The target was a NIPSNAP protein from Nocardia, possibly a single domain of it. Its site was mostly helical, presenting aromatic rings, an arginine and a stretch of small glycine and alanine residues, with a short piece of strand alongside.

Target sequence: MSAAAVSAAPVHVLDRVILPAERVESWLRAWRRDYLPGAVQRGLRAPHVWRAHHDPDSVELHISWELPGIYEFYGMRGAAAADPAVARFWAETDAIAVARERQVMAVQEEAL

The binder was a nanobody, which started from this sequence: QLQLVESGGGLVQAGGSLRLSCTASGSPYVMGWFRQGPGKEREFVASILVESGGTYYADSVKGRFTISRDNAKNTLYLQMNSLKSEDTAVYYCAADTIPNYSEDFDHWGKGTRVTVSS

This is the structural model for those sequences.
């Protein structure tokens, strides 16, 4: 059995971004304008944006993406690392965000 | 501290082949190749997950380039076949030593120059 056959499981990427409540609308405009088009071109698919319940002073955004597998994630990450606009977007985010993190999860195939 | 040293660059005619090497001084988790052509932004070429051996390639090099690794020598390779003039660039090795989901690599080599003559 080859390693390539084992590596085909789909993955989900979750970005969690905690922002001051008054900055959420402007951040989402910047995300749609400056990040999202490039992210799609690099292979991040099916974006969904949710607001988690949080206190009145801050908003926790959850942004999910899909990729066909972990190798595609690292290929997308490699393309992102070559693009200075990506680094600038995250630096601008870190200047205002309370916190952020990214998680990468493989689809669990045994749900019995 | 991880150190990355590339070698194997040079002048080669179009249609030819060249193999680049990158020796790592530590224990990388993921390694990759990038390149920057004259007057162009740096672009991703290929990456490999060290433990699994899984690979990913940019569309522009699929079928022509092969990334591989010799774990005993802690050395990353890029076999470049069917070279074209647009493959002319400085090639950089990059790596992380732990899982890193951010959109940047932590460690970069100094680069090795590849020139493809027509």
């Amino acid at each position: 059995m080859s390693a390539a056959a084992v590596s085909a499981a789909p993955v989900h990427v979750l970005d969690r971004v905690i922002l001051p409540a008054e900055r959420v609308e402007s951040w989402l405009r910047a995300w749609r304008r400056d990040y999202l088009p490039g992210a799609v071109q690099r292979g991040l698919r099916a974006p969904h944006v949710w607001r988690a319940h949080h206190d009145p002073d801050s908003v926790e955004l959850h942004i999910s993406w899909e990729l066909p597998g972990i190798y595609e994630f690292y290929g997308m990450r490699g393309a992102a690392a070559a693009d200075p606009a990506v680094a600038r977007f995250w630096a601008e985010t870190d200047a205002i965000a309370v916190a952020r993190e990214r998680q990468v999860m493989a689809v669990q195939e045994e749900a019995l | 501290q991880l150190q990355l040293v590339e070698s194997g660059g040079g002048l080669v005619q179009a249609g030819g082949s060249l193999r680049l090497s990158c020796t790592a001084s530590g224990s990388p988790y993921v390694m990759g190749w990038f390149r920057q052509g004259p007057g162009k932004e740096r672009e991703f070429v290929a990456s490999i997950l060290v433990e699994s051996g899984g690979t990913y390639y940019a569309d522009s090099v699929k079928g022509r380039f092969t990334i591989s690794r010799d774990n005993a020598k802690n050395t990353l390779y890029l076999q470049m076949n069917s070279l074209k003039s647009e493959d002319t660039a400085v090639y950089y090795c990059a790596a992380d030593t732990i899982p890193n989901y951010s959109e940047d690599f932590d460690h970069w080599g100094k680069g090795t120059r590849v020139t493809v003559s027509s």

Residues are numbered sequentially along each chain, not by an antibody scheme. All structures and changes in binding were computed, and none was measured. Each trial made one or more swaps in the parent, the best design up to that point, and was judged against it.

Trial 1 swapped Ile98→Ser in the binder and was expected to reduce affinity greatly. Ile98 had no steady contact with the target, yet the serine variant could not be placed reliably on the site. The contacts do not explain this, although isoleucine may have supported the shape of its own loop.

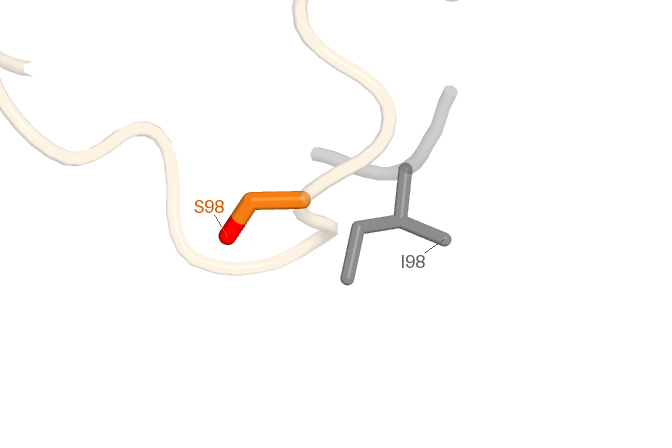
The Ile98→Ser swap, with no target residue near enough to draw; close-ups show the old side chain in gray, the new one in orange and target residues in blue. The close-ups each come from a single predicted structure, whose polar contacts are dashed; some don't hold up in repeat predictions, and the text doesn't count them.

In trial 2, Asp96→Ile was expected to reduce affinity. The binder's aspartate had formed a salt bridge with target Arg77, and with isoleucine the binding arrangement became uncertain. A hydrocarbon side chain cannot pair with a positive charge, which probably accounts for the loss.

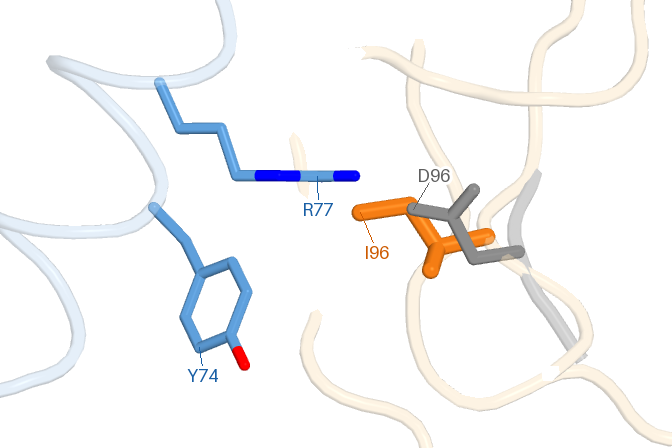
Asp96→Ile laid onto the parent's pose, with target Tyr74 and Arg77.

Trial 3 combined Glu51→Ser with Asp104→Gln, a pair expected to enhance affinity. Neither residue at binder position 51 engaged the target steadily, and position 104 kept its backbone hydrogen bond to target Arg77. Both swaps removed negative charge, but the contacts gave no clear reason for the gain, and neither swap can be credited alone. This variant became the parent.

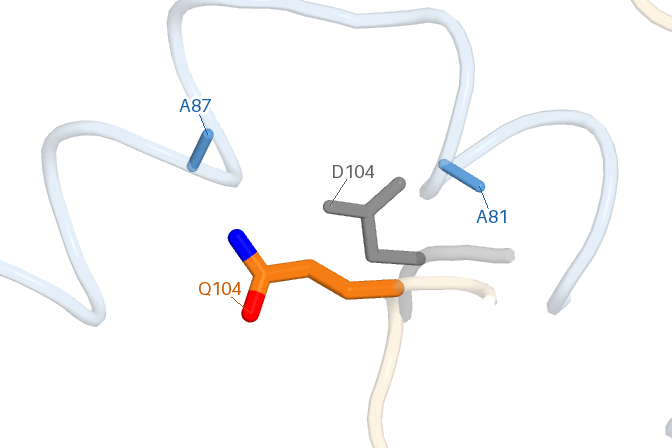
Asp104→Gln, with target Ala81 and Ala87.

Glu103→Asp and Gln104→Ile, made together in trial 4, were expected to reduce affinity sharply. The binder's Glu103 had hydrogen-bonded to target Tyr35 and Trp90, formed a salt bridge with target Arg102, and rested against the target's Ala80 and Val86. The variant had no dependable pose. Aspartate keeps the charge but is one methylene shorter and may have fallen short of these partners, though the swap at 104 could also have contributed.

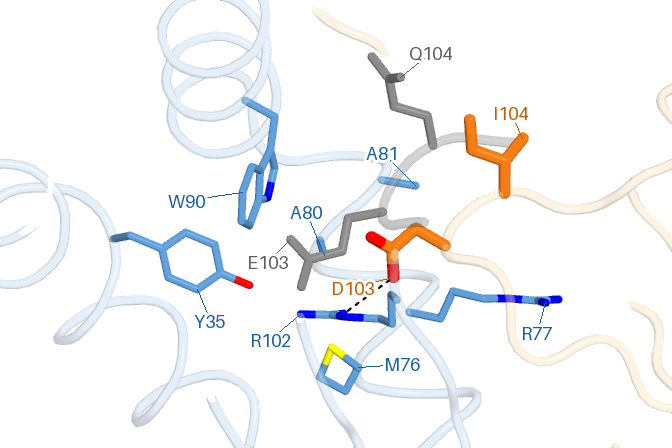
Glu103→Asp and Gln104→Ile, with target residues including Tyr35, Arg77, Trp90 and Arg102.

Trial 5 paired Tyr101→Ser with Glu103→Asp, and a large reduction in affinity was again expected. In the parent, the binder's Tyr101 lay against target Phe73 and the strand residues Arg102, Gln103 and Val104. Removing that ring while shortening the nearby acid left no convincing bound arrangement, and the effects of the two swaps could not be separated here.

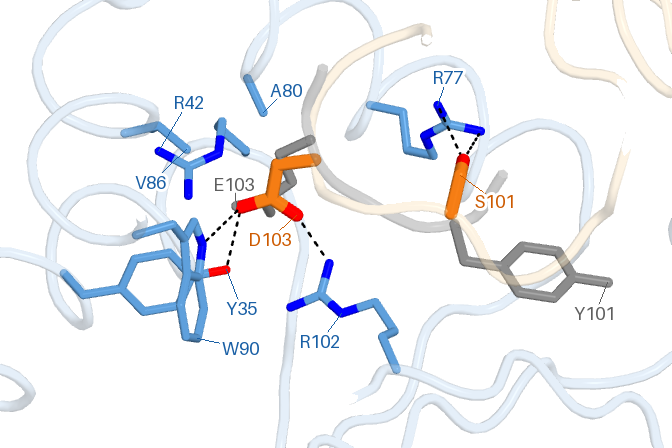
Tyr101→Ser and Glu103→Asp, with target residues including Tyr35, Val86, Trp90 and Arg102.

Phe105→Asp, in trial 6, was expected to reduce affinity severely. The binder's phenylalanine had leaned on target Arg77 and Ala81, whereas the aspartate variant found no clear placement. An acid near an arginine might look attractive, but this position apparently needed a broad nonpolar surface more than another charge.

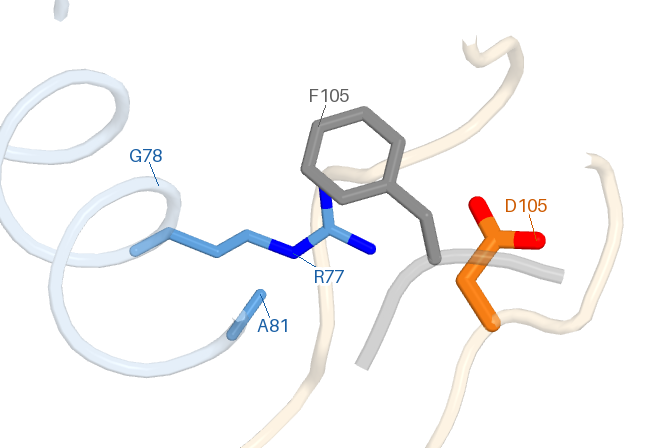
Phe105→Asp laid onto the parent's pose, with target Arg77, Gly78 and Ala81.

Trial 7 made the single swap Glu103→Tyr, for which the expected reduction in affinity was large. Tyrosine can form hydrogen bonds, but it is bulky and neutral and cannot reproduce the salt bridge to target Arg102. No reliable complex emerged, suggesting that the space by the target's Tyr35, Trp90 and Arg102 suited a slender, flexible acid.

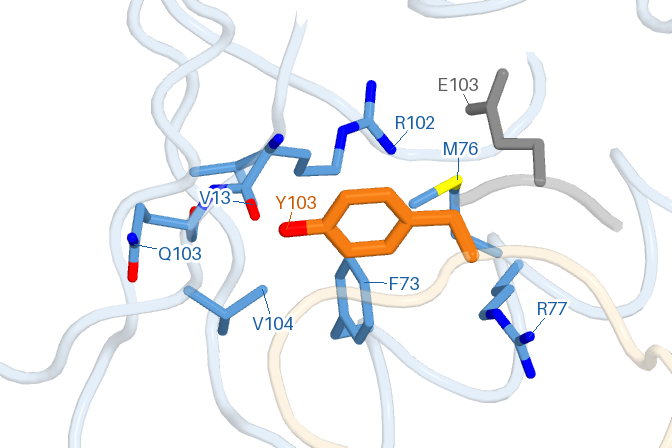
Glu103→Tyr laid onto the parent's pose, with target residues including Phe73, Met76, Arg77 and Arg102.

With Leu49→Asp, trial 8 was expected to reduce affinity markedly. The binder's leucine had nestled against target Tyr71 and Tyr74, and its replacement left the pose in doubt. Burying a carboxylate between such rings would strip it of water without supplying a countercharge, a likely source of the penalty.

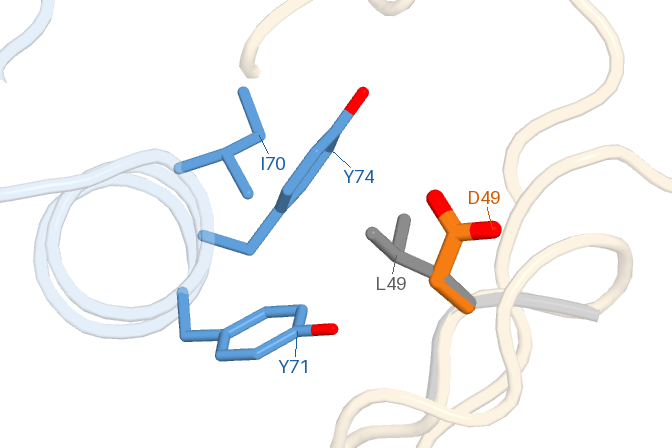
Leu49→Asp laid onto the parent's pose, with target Ile70, Tyr71 and Tyr74.

Trial 9 joined Tyr101→Phe to Phe105→Asp and was expected to reduce affinity greatly. Position 101 kept a ring that might still have met target Phe73 and the strand, but the ring against target Arg77 and Ala81 was gone, and the binder could not be positioned with confidence. Because Phe105→Asp had been so costly alone, the trial said little about the tyrosine's hydroxyl.

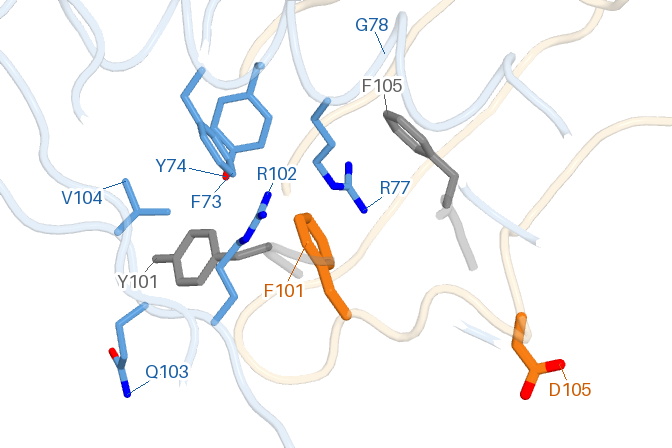
Tyr101→Phe and Phe105→Asp laid onto the parent's pose, with target residues including Phe73, Arg77, Arg102 and Val104.

In trial 10, the swap Tyr56→Ile was expected to enhance affinity. The binder's tyrosine had contacted target Tyr71, Glu72 and Gly75. Isoleucine stayed against Tyr71 and exchanged the other contacts for target Tyr74, so that it shared the rings already touched by binder Leu49. A compact, branched hydrocarbon seemed to fit this aromatic patch better, and the swap was carried forward.

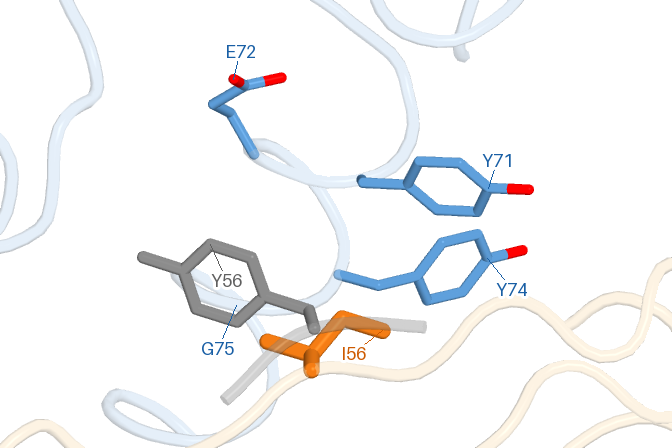
Tyr56→Ile, with target Tyr71, Glu72, Tyr74 and Gly75.

Trial 11 took Tyr101→Ser on its own, and affinity was expected to fall steeply. Serine is far too small to span target Phe73, Arg102, Gln103 and Val104 as the tyrosine had, and the modelled complex was unreliable. This swap was therefore damaging even without the change at 103 that accompanied it in trial 5.

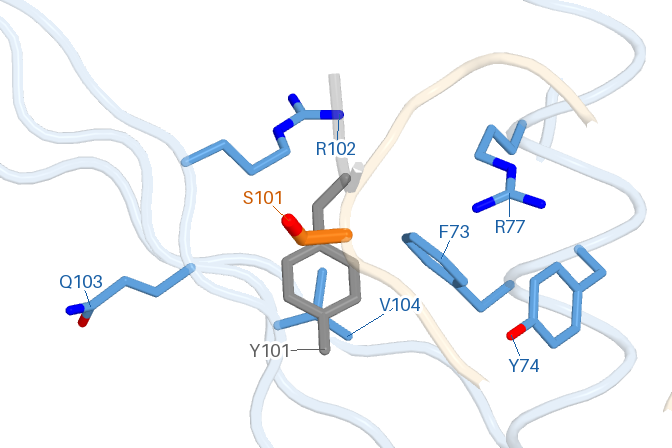
Tyr101→Ser, with target residues including Phe73, Arg102, Gln103 and Val104.

Ile56→Leu followed in trial 12 and was expected to reduce affinity strongly. Isoleucine had sat against target Tyr71 and Tyr74, but its isomer gave no trustworthy pose. The two differ in where they branch, so shape probably mattered more than hydrophobicity alone. Branching next to the backbone was not a strict requirement, however, since tyrosine had been accommodated here.

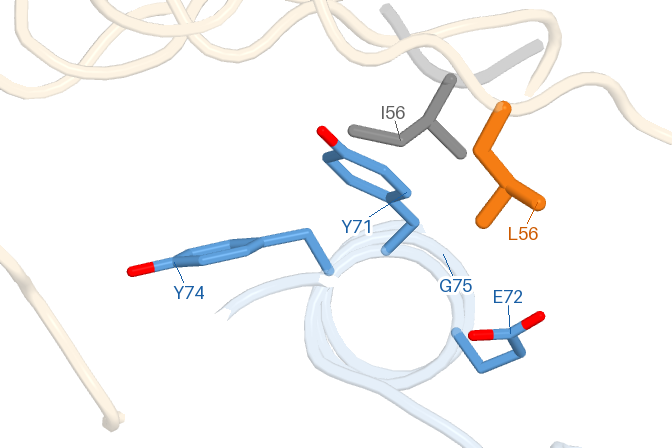
Ile56→Leu, with target Tyr71, Glu72, Tyr74 and Gly75.

For Tyr101→Gly, in trial 13, a large reduction in affinity was expected. Glycine left no side chain to meet target Phe73 or the neighbouring strand, and the binding geometry was unresolved. It may also have loosened the loop, but the similar result with serine pointed to the missing ring as the common cause.

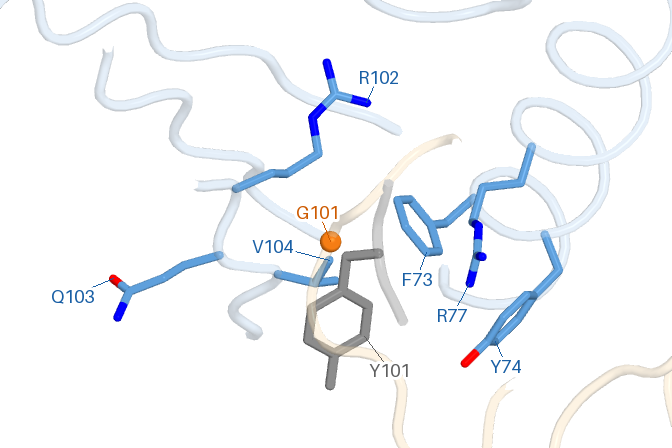
Tyr101→Gly, with target residues including Phe73, Arg102, Gln103 and Val104.

Trial 14 introduced Thr97→Glu, which was expected to enhance affinity. Neither threonine nor glutamate made a lasting contact with the target, so the interface offered no direct explanation. An effect on loop conformation or longer-range electrostatics was possible. The new parent retained Glu97.

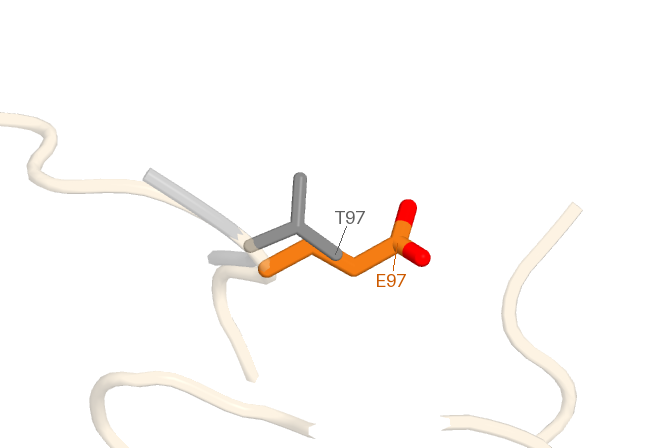
Thr97→Glu, with no target residue near enough to draw.

In trial 15, Gly54→Ser was expected to reduce affinity sharply. The binder's glycine had only grazed target Tyr71, yet the serine variant lacked a well-defined pose. There may have been no room for a side chain, or the loop may have relied on backbone angles that glycine adopts most easily.

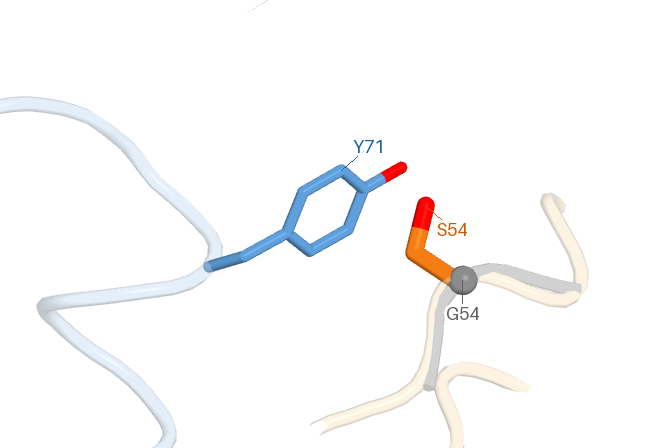
Gly54→Ser laid onto the parent's pose, with target Tyr71.

Gln104→Leu, the swap in trial 16, was expected to reduce affinity greatly. In this parent, Gln104 made a backbone hydrogen bond to target Arg77 and also touched target Ala87. Leucine preserved both interactions, leaving the loss unexplained by contacts. A preference for a polar side chain would fit the aspartate, glutamine, isoleucine and leucine variants, but remains an inference.

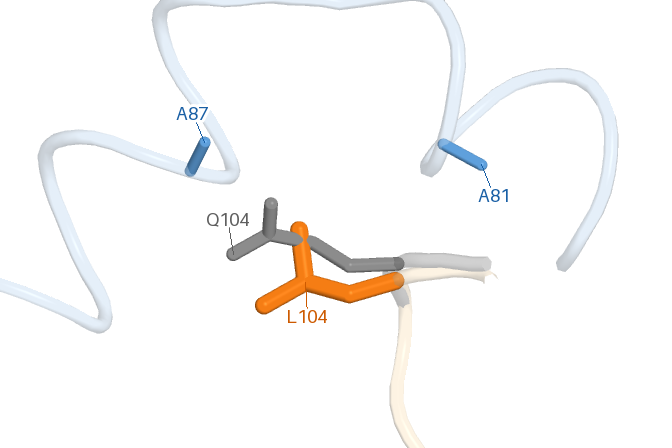
Gln104→Leu, with target Ala81 and Ala87.

The best design overall came from trial 14 and carried Glu51→Ser, Tyr56→Ile, Thr97→Glu and Asp104→Gln. Together these swaps were expected to enhance affinity greatly over the start, and the interface was predicted with confidence.

Final sequence: QLQLVESGGGLVQAGGSLRLSCTASGSPYVMGWFRQGPGKEREFVASILVSSGGTIYADSVKGRFTISRDNAKNTLYLQMNSLKSEDTAVYYCAADEIPNYSEQFDHWGKGTRVTVSS

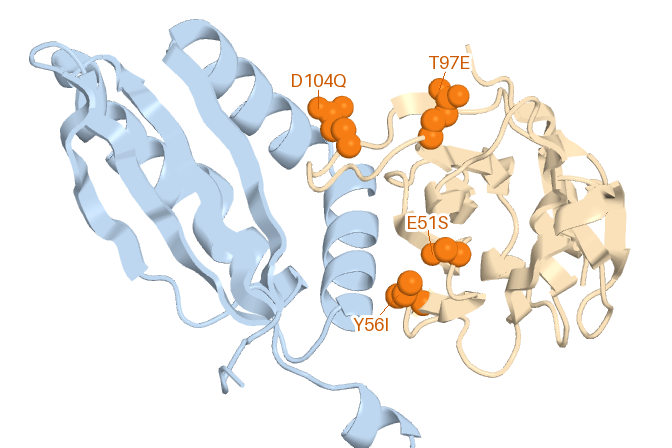
The whole final complex, with the target in pale blue, the binder in pale orange and the side chains that differ from the start as orange spheres.

The predictions favored a binder that surrounded target Arg77, using an acid at 96 for the salt bridge, a ring at 105 for packing, and backbone hydrogen bonds from Asn100, Ser102 and Gln104. In the same loop, they favored glutamate at 103 to reach target Tyr35, Trp90 and Arg102, and tyrosine at 101 to cover target Phe73 and the strand. The target's Tyr71 and Tyr74 were best matched by precisely shaped nonpolar side chains, leucine at binder position 49 and isoleucine at 56. Binder Val30, Phe34 and Phe44 added packing, and Ser52 a hydrogen bond, though none of these was varied.

For less evident reasons, the predictions also favored the binder's Gly54, Glu97 and Ile98, and Ser51 together with Gln104. The changes to avoid were charge at nonpolar contacts, loss of the rings at 101 and 105, removal of the acids that paired with arginines, and leucine at 56 or 104.